# Mutating a minibinder against an Asgard GTP-binding protein

The starting design was an 86-residue helical minibinder that laid its first two helices against a GTP-binding protein from the Asgard group. Structures and outcomes alike were computed, and none was measured at the bench.

Target sequence: MSYKILEFNIAIVGPRDAGKTKLFPEIRDKKKTEREVILSEVESDVHLKLQRIHTPFDKDSIDFSEFDGIIGVYDATSIDTYEELKESLLSIKHEMEKKPLFIVGNKLNPGEPCATENTVTTDIGYNKVIFCMSEYKSRKEFEIRLRWFAADLVRRLER

Starting binder: MSEFQKLIRKFIRKVWDLSDELSQEEFKAVRAAGDKMLLIRDEGAFTEEGREEIIAALEEVLEKTDFEHEEMKNFLEEHLEVIKAL

This is the structural model for those sequences.
Amino acid sequence: MSYKILEFNIAIVGPRDAGKTKLFPEIRDKKKTEREVILSEVESDVHLKLQRIHTPFDKDSIDFSEFDGIIGVYDATSIDTYEELKESLLSIKHEMEKKPLFIVGNKLNPGEPCATENTVTTDIGYNKVIFCMSEYKSRKEFEIRLRWFAADLVRRLER
Amino acid sequence: MSEFQKLIRKFIRKVWDLSDELSQEEFKAVRAAGDKMLLIRDEGAFTEEGREEIIAALEEVLEKTDFEHEEMKNFLEEHLEVIKAL
């Protein structure tokens, strides 16, 4: 059975040290980064072409129209990283709100997270946000939510 | 592919197809049920216990969420009845 191969350009946005590389080890190389997501329900082999973008950024220096979606990452133990991510995503909302958005709170240590799903989805206010609080010891929820994000990319391509 | 596996696939595709039409609250609810189905599929837990977990998840969604989206509500009700009848 041959799956349809689909490629999407994805910006991975977030503060330095928010743990983007722990979620996506592929971006460590910086030369060519890609995450393969197999979606058997729509017979698609999705290749996410990842580009790391550190916050804060000058929105006028980056052409966000080249990205099909955004993955935003913050350190769930640091309110400052959440506030920086939030400010950055709001600065490009008018350009990107119709594209898939996946926000990951990267919880590297035990304790209460600084922002949770309800807070994030209310603050950001994009049309529809996929959220995950990613625990270091278990990536099952992150991997499932990444599949929902990839599925949204495929669906928007097909209308 | 078993009937159980086909029903999981059908549910996931339906949620994907309708996701833009759902409110954030509606989408979050059906995604929670979909998350359980994907976990069952990933673990290969095509068992009576797995079926009962899906039934419970769907019943909870229908009980706790006031769906304004009629097509999704009808699908959830029909899908629940089909899974119960396996």

The interface centered on a helical stretch of the target, where Ile144, Trp148 and Ala151 offered a hydrophobic surface among the basic Lys140, Arg145, Arg147 and Arg155. The binder met it with Ile12, Val15, Trp16, Ser19 and Asp20 from helix 1, and with one face of helix 2. Each mutant was made from, and compared with, the best binder so far, called the parent sequence.

## Asp35→Trp and Asp42→Trp

Both aspartates lay on helix 2. Asp35 formed a salt bridge with target Arg145 and a hydrogen bond with target Trp148, while Asp42 paired with target Arg147. The double mutation was predicted to impair binding and was dropped. Neither tryptophan could be placed reliably, so lost charge pairing and added bulk were only plausible causes.

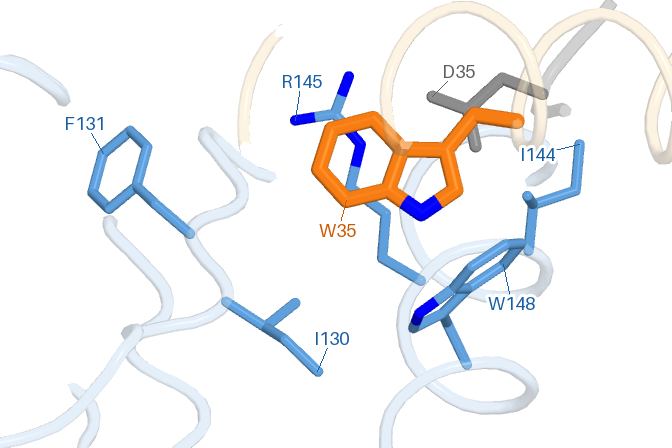
Asp35→Trp, with the old side chain gray, the new one orange, and target residues including Ile144, Arg145 and Trp148 blue. Here and below, any dashes link polar atoms that lie close in one sampled model; the text counts only contacts that most of the models share.

## Arg31→Gln

Arg31, on helix 2, formed a salt bridge with target Glu117, but it also lay against target Trp148 and the like-charged Arg145. The mutant came out ahead in the prediction and became the parent sequence. Gln31 kept the packing and hydrogen-bonded to Arg145. Trading repulsion for a neutral polar contact probably outweighed the lost salt bridge.

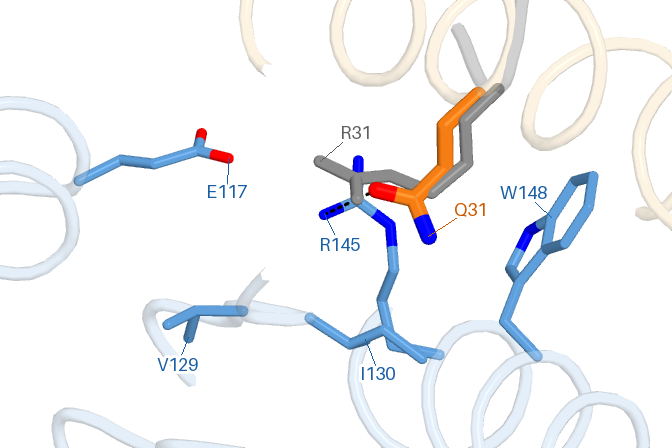
Arg31→Gln beside target Glu117, Arg145 and Trp148.

## Ser23→Leu

Ser23, in the loop between the first two helices, only grazed target Lys128. Leucine was predicted to be tolerated, without benefit, and the parent sequence stood. It made the same glancing contact, suggesting that a larger side chain had little to grip here.

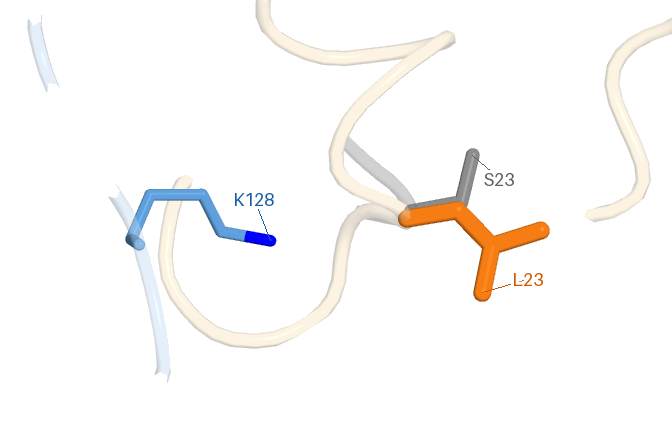
Ser23→Leu near target Lys128.

## Asp17→Glu and Leu38→Met

Asp17 on helix 1 scarcely reached target Arg159, and Leu38 on helix 2 rested on target Ile144. Together the mutations gave a predicted gain, and both were kept. Met38 spread across target Ile144, Arg147 and Trp148, whereas Glu17 only brushed target Arg155 and Arg159. The flexible methionine's broader packing offered a possible explanation, but neither mutation was tested alone.

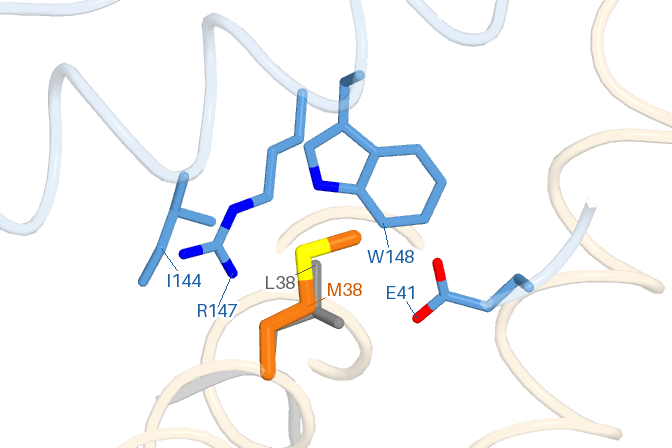
Leu38→Met among target Glu41, Ile144, Arg147 and Trp148.

## Asp42→Ala

Asp42 supplied the salt bridge to target Arg147. Alanine brought a large predicted loss and was discarded. It had no stable contact with the target, and binder Met38 also lost its packing against Arg147. The carboxylate may therefore have both paired with the arginine and positioned it for the methionine.

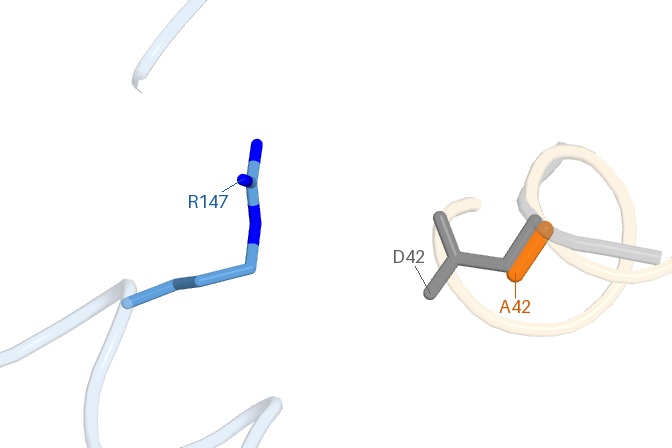
Asp42→Ala opposite target Arg147.

## Trp16→Leu and Asp20→Ser

On helix 1, Trp16 nestled against target Val42, Ala151, Val154 and Arg155 and hydrogen-bonded to the Ala151 backbone. Asp20, although close to target Asp152, paired with target Arg155, Arg156 and Arg159. This mutant came out behind in the prediction and was set aside. Leu16 still packed on the target but lacked the hydrogen bond, and Ser20 merely skimmed target Asn127. Losing either the indole or the salt bridges could have been responsible.

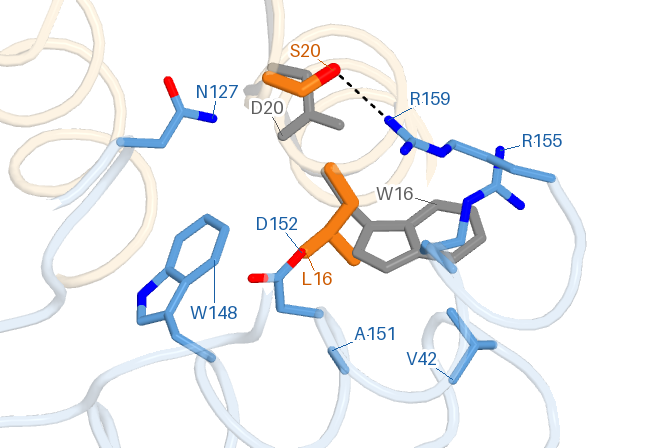
Trp16→Leu and Asp20→Ser with target residues including Val42, Asn127, Ala151 and Arg155.

## Asp35→Glu and Asp42→Glu

These mutations lengthened the acids paired with target Arg145 and Arg147, respectively. They were predicted to be severely damaging, so the aspartates stayed. Both salt bridges survived, but Glu35 approached the like-charged target Glu141, and binder Ile12 and Trp16 lost some of their earlier contacts. Conserving charge was apparently insufficient, though this mutant could not separate the two positions.

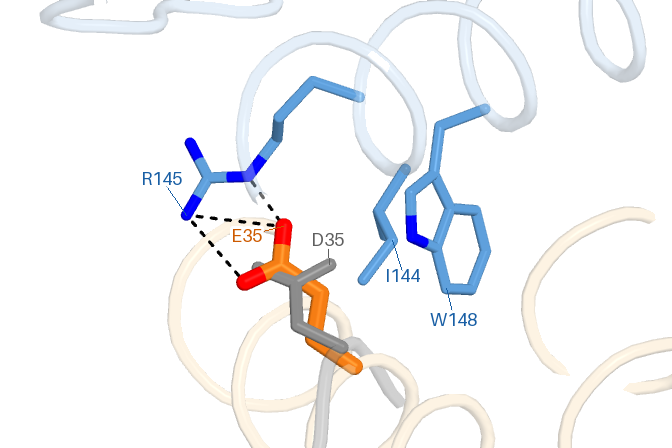
Asp35→Glu against target Ile144, Arg145 and Trp148.

## Lys28→Gln

Lys28, early in helix 2, leaned on target Glu117 and hydrogen-bonded to target Asn118. Glutamine was predicted to improve binding and joined the parent sequence. It kept the packing but gave up the hydrogen bond, while binder Arg13 gained a distant salt bridge to target Glu43. The local contacts did not explain the gain.

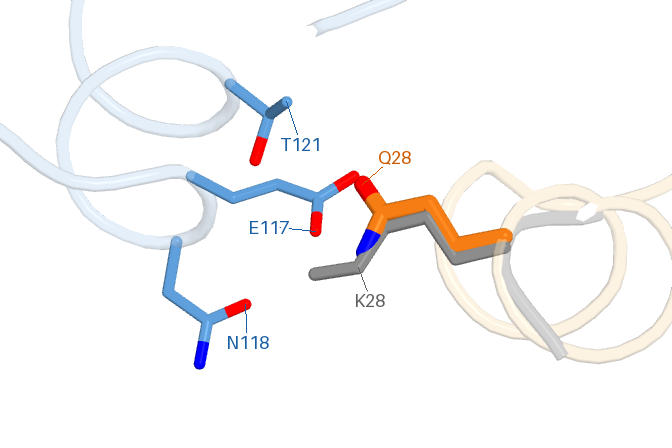
Lys28→Gln near target Glu117, Asn118 and Thr121.

## Ser19→Ala and Leu39→Glu

Ser19 on helix 1 hydrogen-bonded to target Arg155, and Leu39 on helix 2 sat against target Ile144. The pair produced a predicted loss and was not kept. Ala19 could not make the hydrogen bond, and Glu39 left Ile144 for a salt bridge with target Lys140. The new charge pair seemingly failed to repay what was given up.

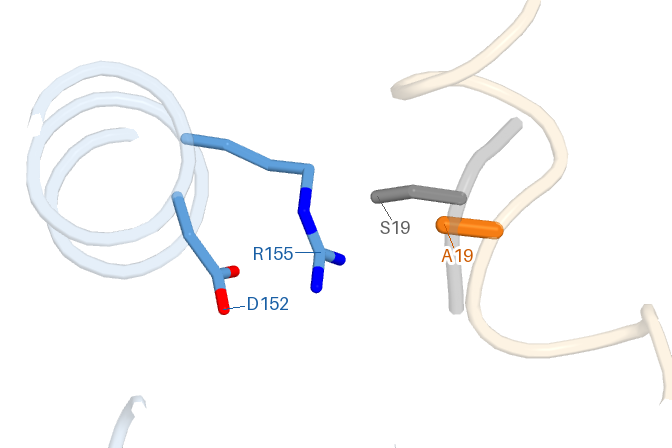
Ser19→Ala beside target Asp152 and Arg155.

## Glu43→Asp

The binder's Glu43, late in helix 2, formed a salt bridge with target Lys140. Shortening it was predicted to impair binding, leaving the parent sequence unchanged. Asp43 hardly reached the lysine, which suggested that the pairing needed glutamate's extra methylene.

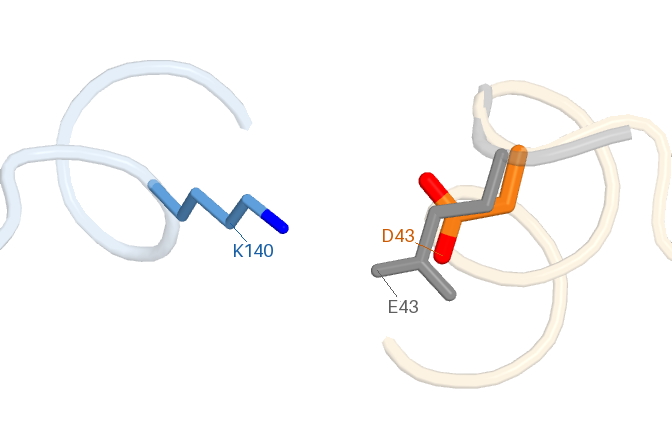
Binder Glu43→Asp opposite target Lys140.

## Asp35→Glu

Asp35 fitted against target Ile144, Arg145 and Trp148, and this time it alone was lengthened. The mutant fell far behind in the prediction and was rejected. Glu35 again kept the salt bridge, lost the Trp148 hydrogen bond and came close to target Glu141. Binder Trp16 also lost its bond to the backbone of target Ala151. This mutation was thus damaging by itself, probably because the site suited only a short acid.

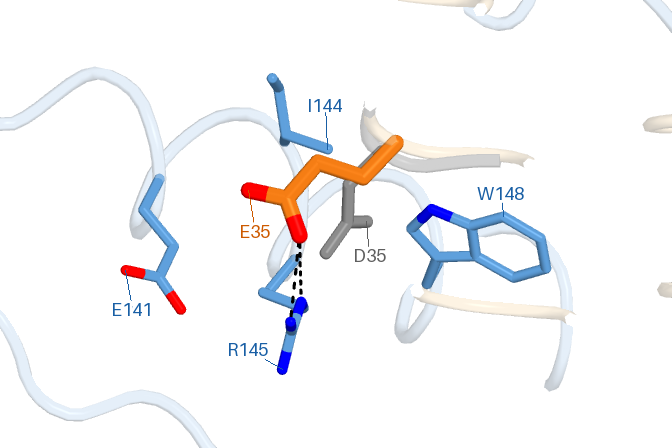
Asp35→Glu among target Glu141, Ile144, Arg145 and Trp148.

## Phe27→Leu

Phe27 on helix 2 covered target Lys128 and Ile130. Leucine came out about level in the prediction and was not adopted. It held only Lys128, and binder Gln31 and Asp35 lost contacts with target Arg145. The ring appeared dispensable, although the contacts did not show why those losses cost so little.

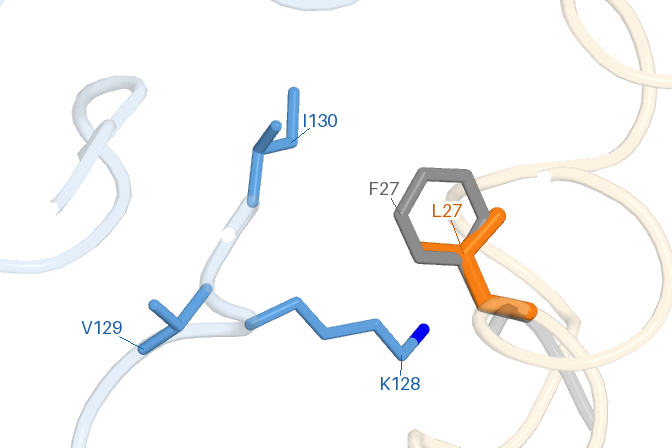
Phe27→Leu against target Lys128, Val129 and Ile130.

## Ser19→Ala

Here the hydroxyl that bonded to target Arg155 was removed with binder Leu39 left intact. The mutation was predicted to be damaging, and serine was retained. Ala19 only brushed target Lys128 and Arg155, and binder Arg9, Arg13 and Trp16 lost polar contacts too. The serine's hydrogen bond may have helped to seat helix 1.

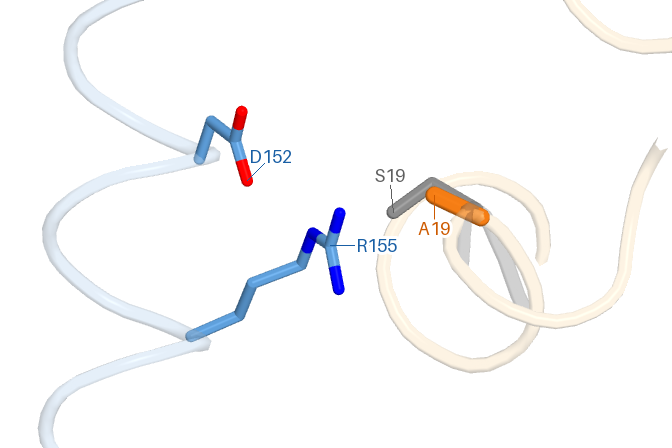
Ser19→Ala with target Asp152 and Arg155.

## Glu43→Trp

This mutation put a large aromatic group in place of the binder's acidic partner for target Lys140. The predicted loss was large, and the glutamate stayed. Trp43 lay against target Lys140 and Ile144, but the salt bridge was gone and binder Met38 slipped off target Arg147. As with aspartate, losing the charge pair was the likely cost, perhaps compounded here by bulk.

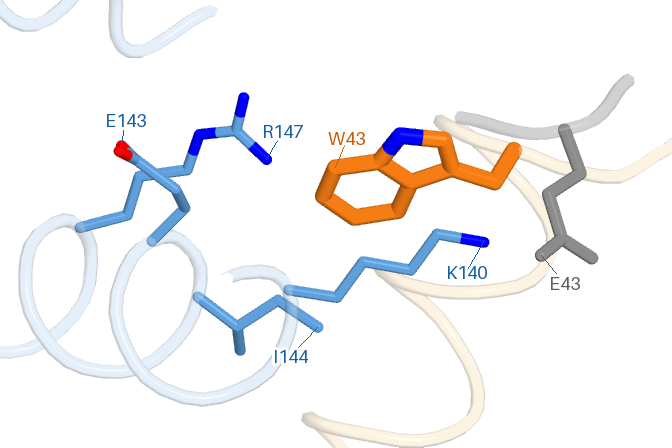
Binder Glu43→Trp near target Lys140, Glu143, Ile144 and Arg147.

## Asp42→Tyr

In the parent sequence, Asp42 still paired with target Arg147. Tyrosine was predicted to impair binding severely and went no further. It packed against the arginine and hydrogen-bonded to it, yet binder Met38 lost its own Arg147 contact, just as with alanine. Neutral contacts seemed a poor substitute for a negative charge.

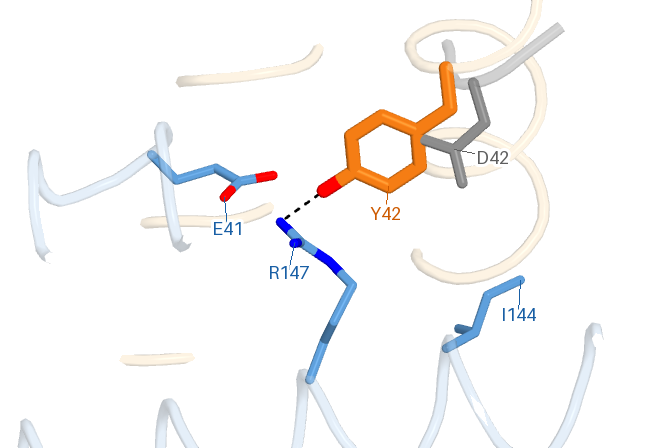
Asp42→Tyr beside target Glu41, Ile144 and Arg147.

## Trp16→Phe and His79→Leu

Trp16 now touched target Val42, Ala151, Val154, Arg155 and Glu158, while His79 on helix 4 had no lasting contact with the target. The mutant came out behind in the prediction, and neither mutation was kept. Phe16 covered a smaller patch, target Val42, Trp148 and Ala151, without hydrogen bonds, and Leu79 remained off the interface. Loss of the indole was a plausible cause, but an effect of Leu79 on the fold could not be excluded.

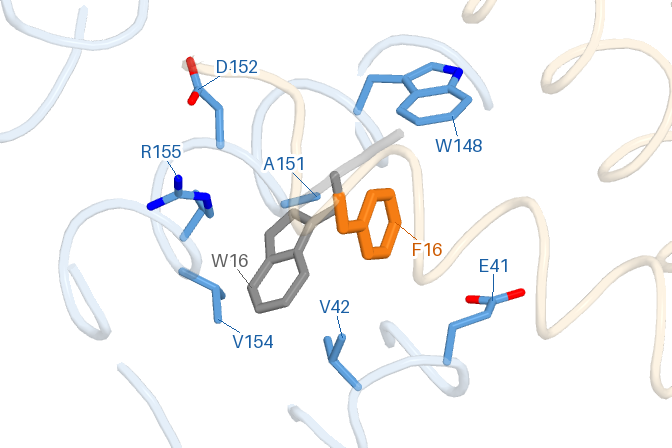
Trp16→Phe among target residues including Val42, Trp148, Ala151 and Arg155.

## Val15→Leu and Ile40→Leu

Val15 on helix 1 rested on target Trp148, whereas Ile40 on helix 2 made no consistent target contact. The result was a predicted loss, so the parent sequence stood. Leu15 still touched Trp148 and Leu40 stayed uninvolved, but binder Ile12 lost its hold on that ring. Either crowding by Leu15 or repacking around Leu40 might have been the cause.

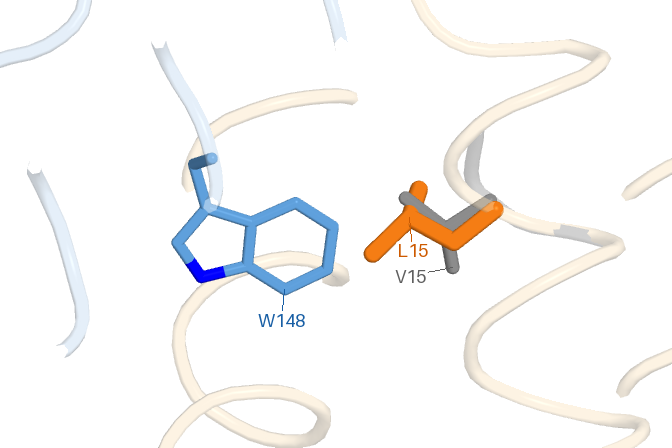
Val15→Leu against target Trp148.

## The final design and what this target wants

The best design carried Asp17→Glu, Lys28→Gln, Arg31→Gln and Leu38→Met. It came out far ahead of the start in the prediction, with a confidently modelled interface.

Final binder: MSEFQKLIRKFIRKVWELSDELSQEEFQAVQAAGDKMMLIRDEGAFTEEGREEIIAALEEVLEKTDFEHEEMKNFLEEHLEVIKAL

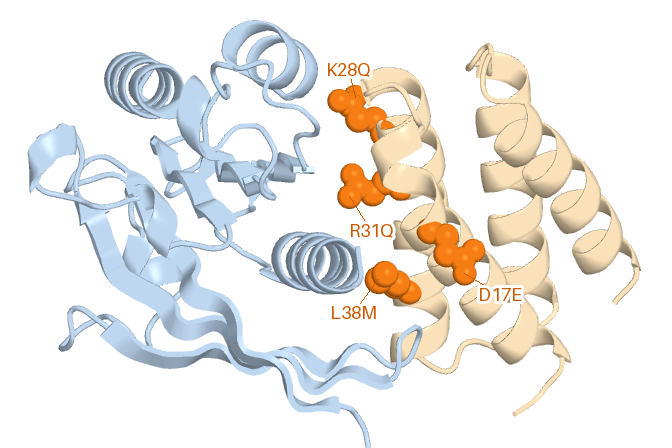
The final complex, with the target pale blue, the binder pale orange, and side chains that differ from the start as orange spheres.

The predictions favored acids on binder helix 2 matched to the target's basic residues: Asp35 for Arg145, Asp42 for Arg147 and Glu43 for Lys140. Length mattered as well as charge, with a short acid preferred at 35 and a long one at 43. Neutral glutamine did better than the original basic residues at binder positions 28 and 31.

Around target Ile144 and Trp148, the favored binder placed hydrophobic Ile12, Val15, Met38 and Leu39. Its Ser19 and Asp20 engaged target Arg155, while its Trp16 combined broad packing with hydrogen bonding. Of these, only Ser19 was tested alone. Binder positions 23 and 27 accepted leucine without benefit.

The predictions argued against a positive charge beside target Arg145, against removing the hydroxyl at binder position 19, and most strongly against lengthening Asp35 or exchanging the acids at 42 and 43 for neutral side chains, even aromatic ones that added packing.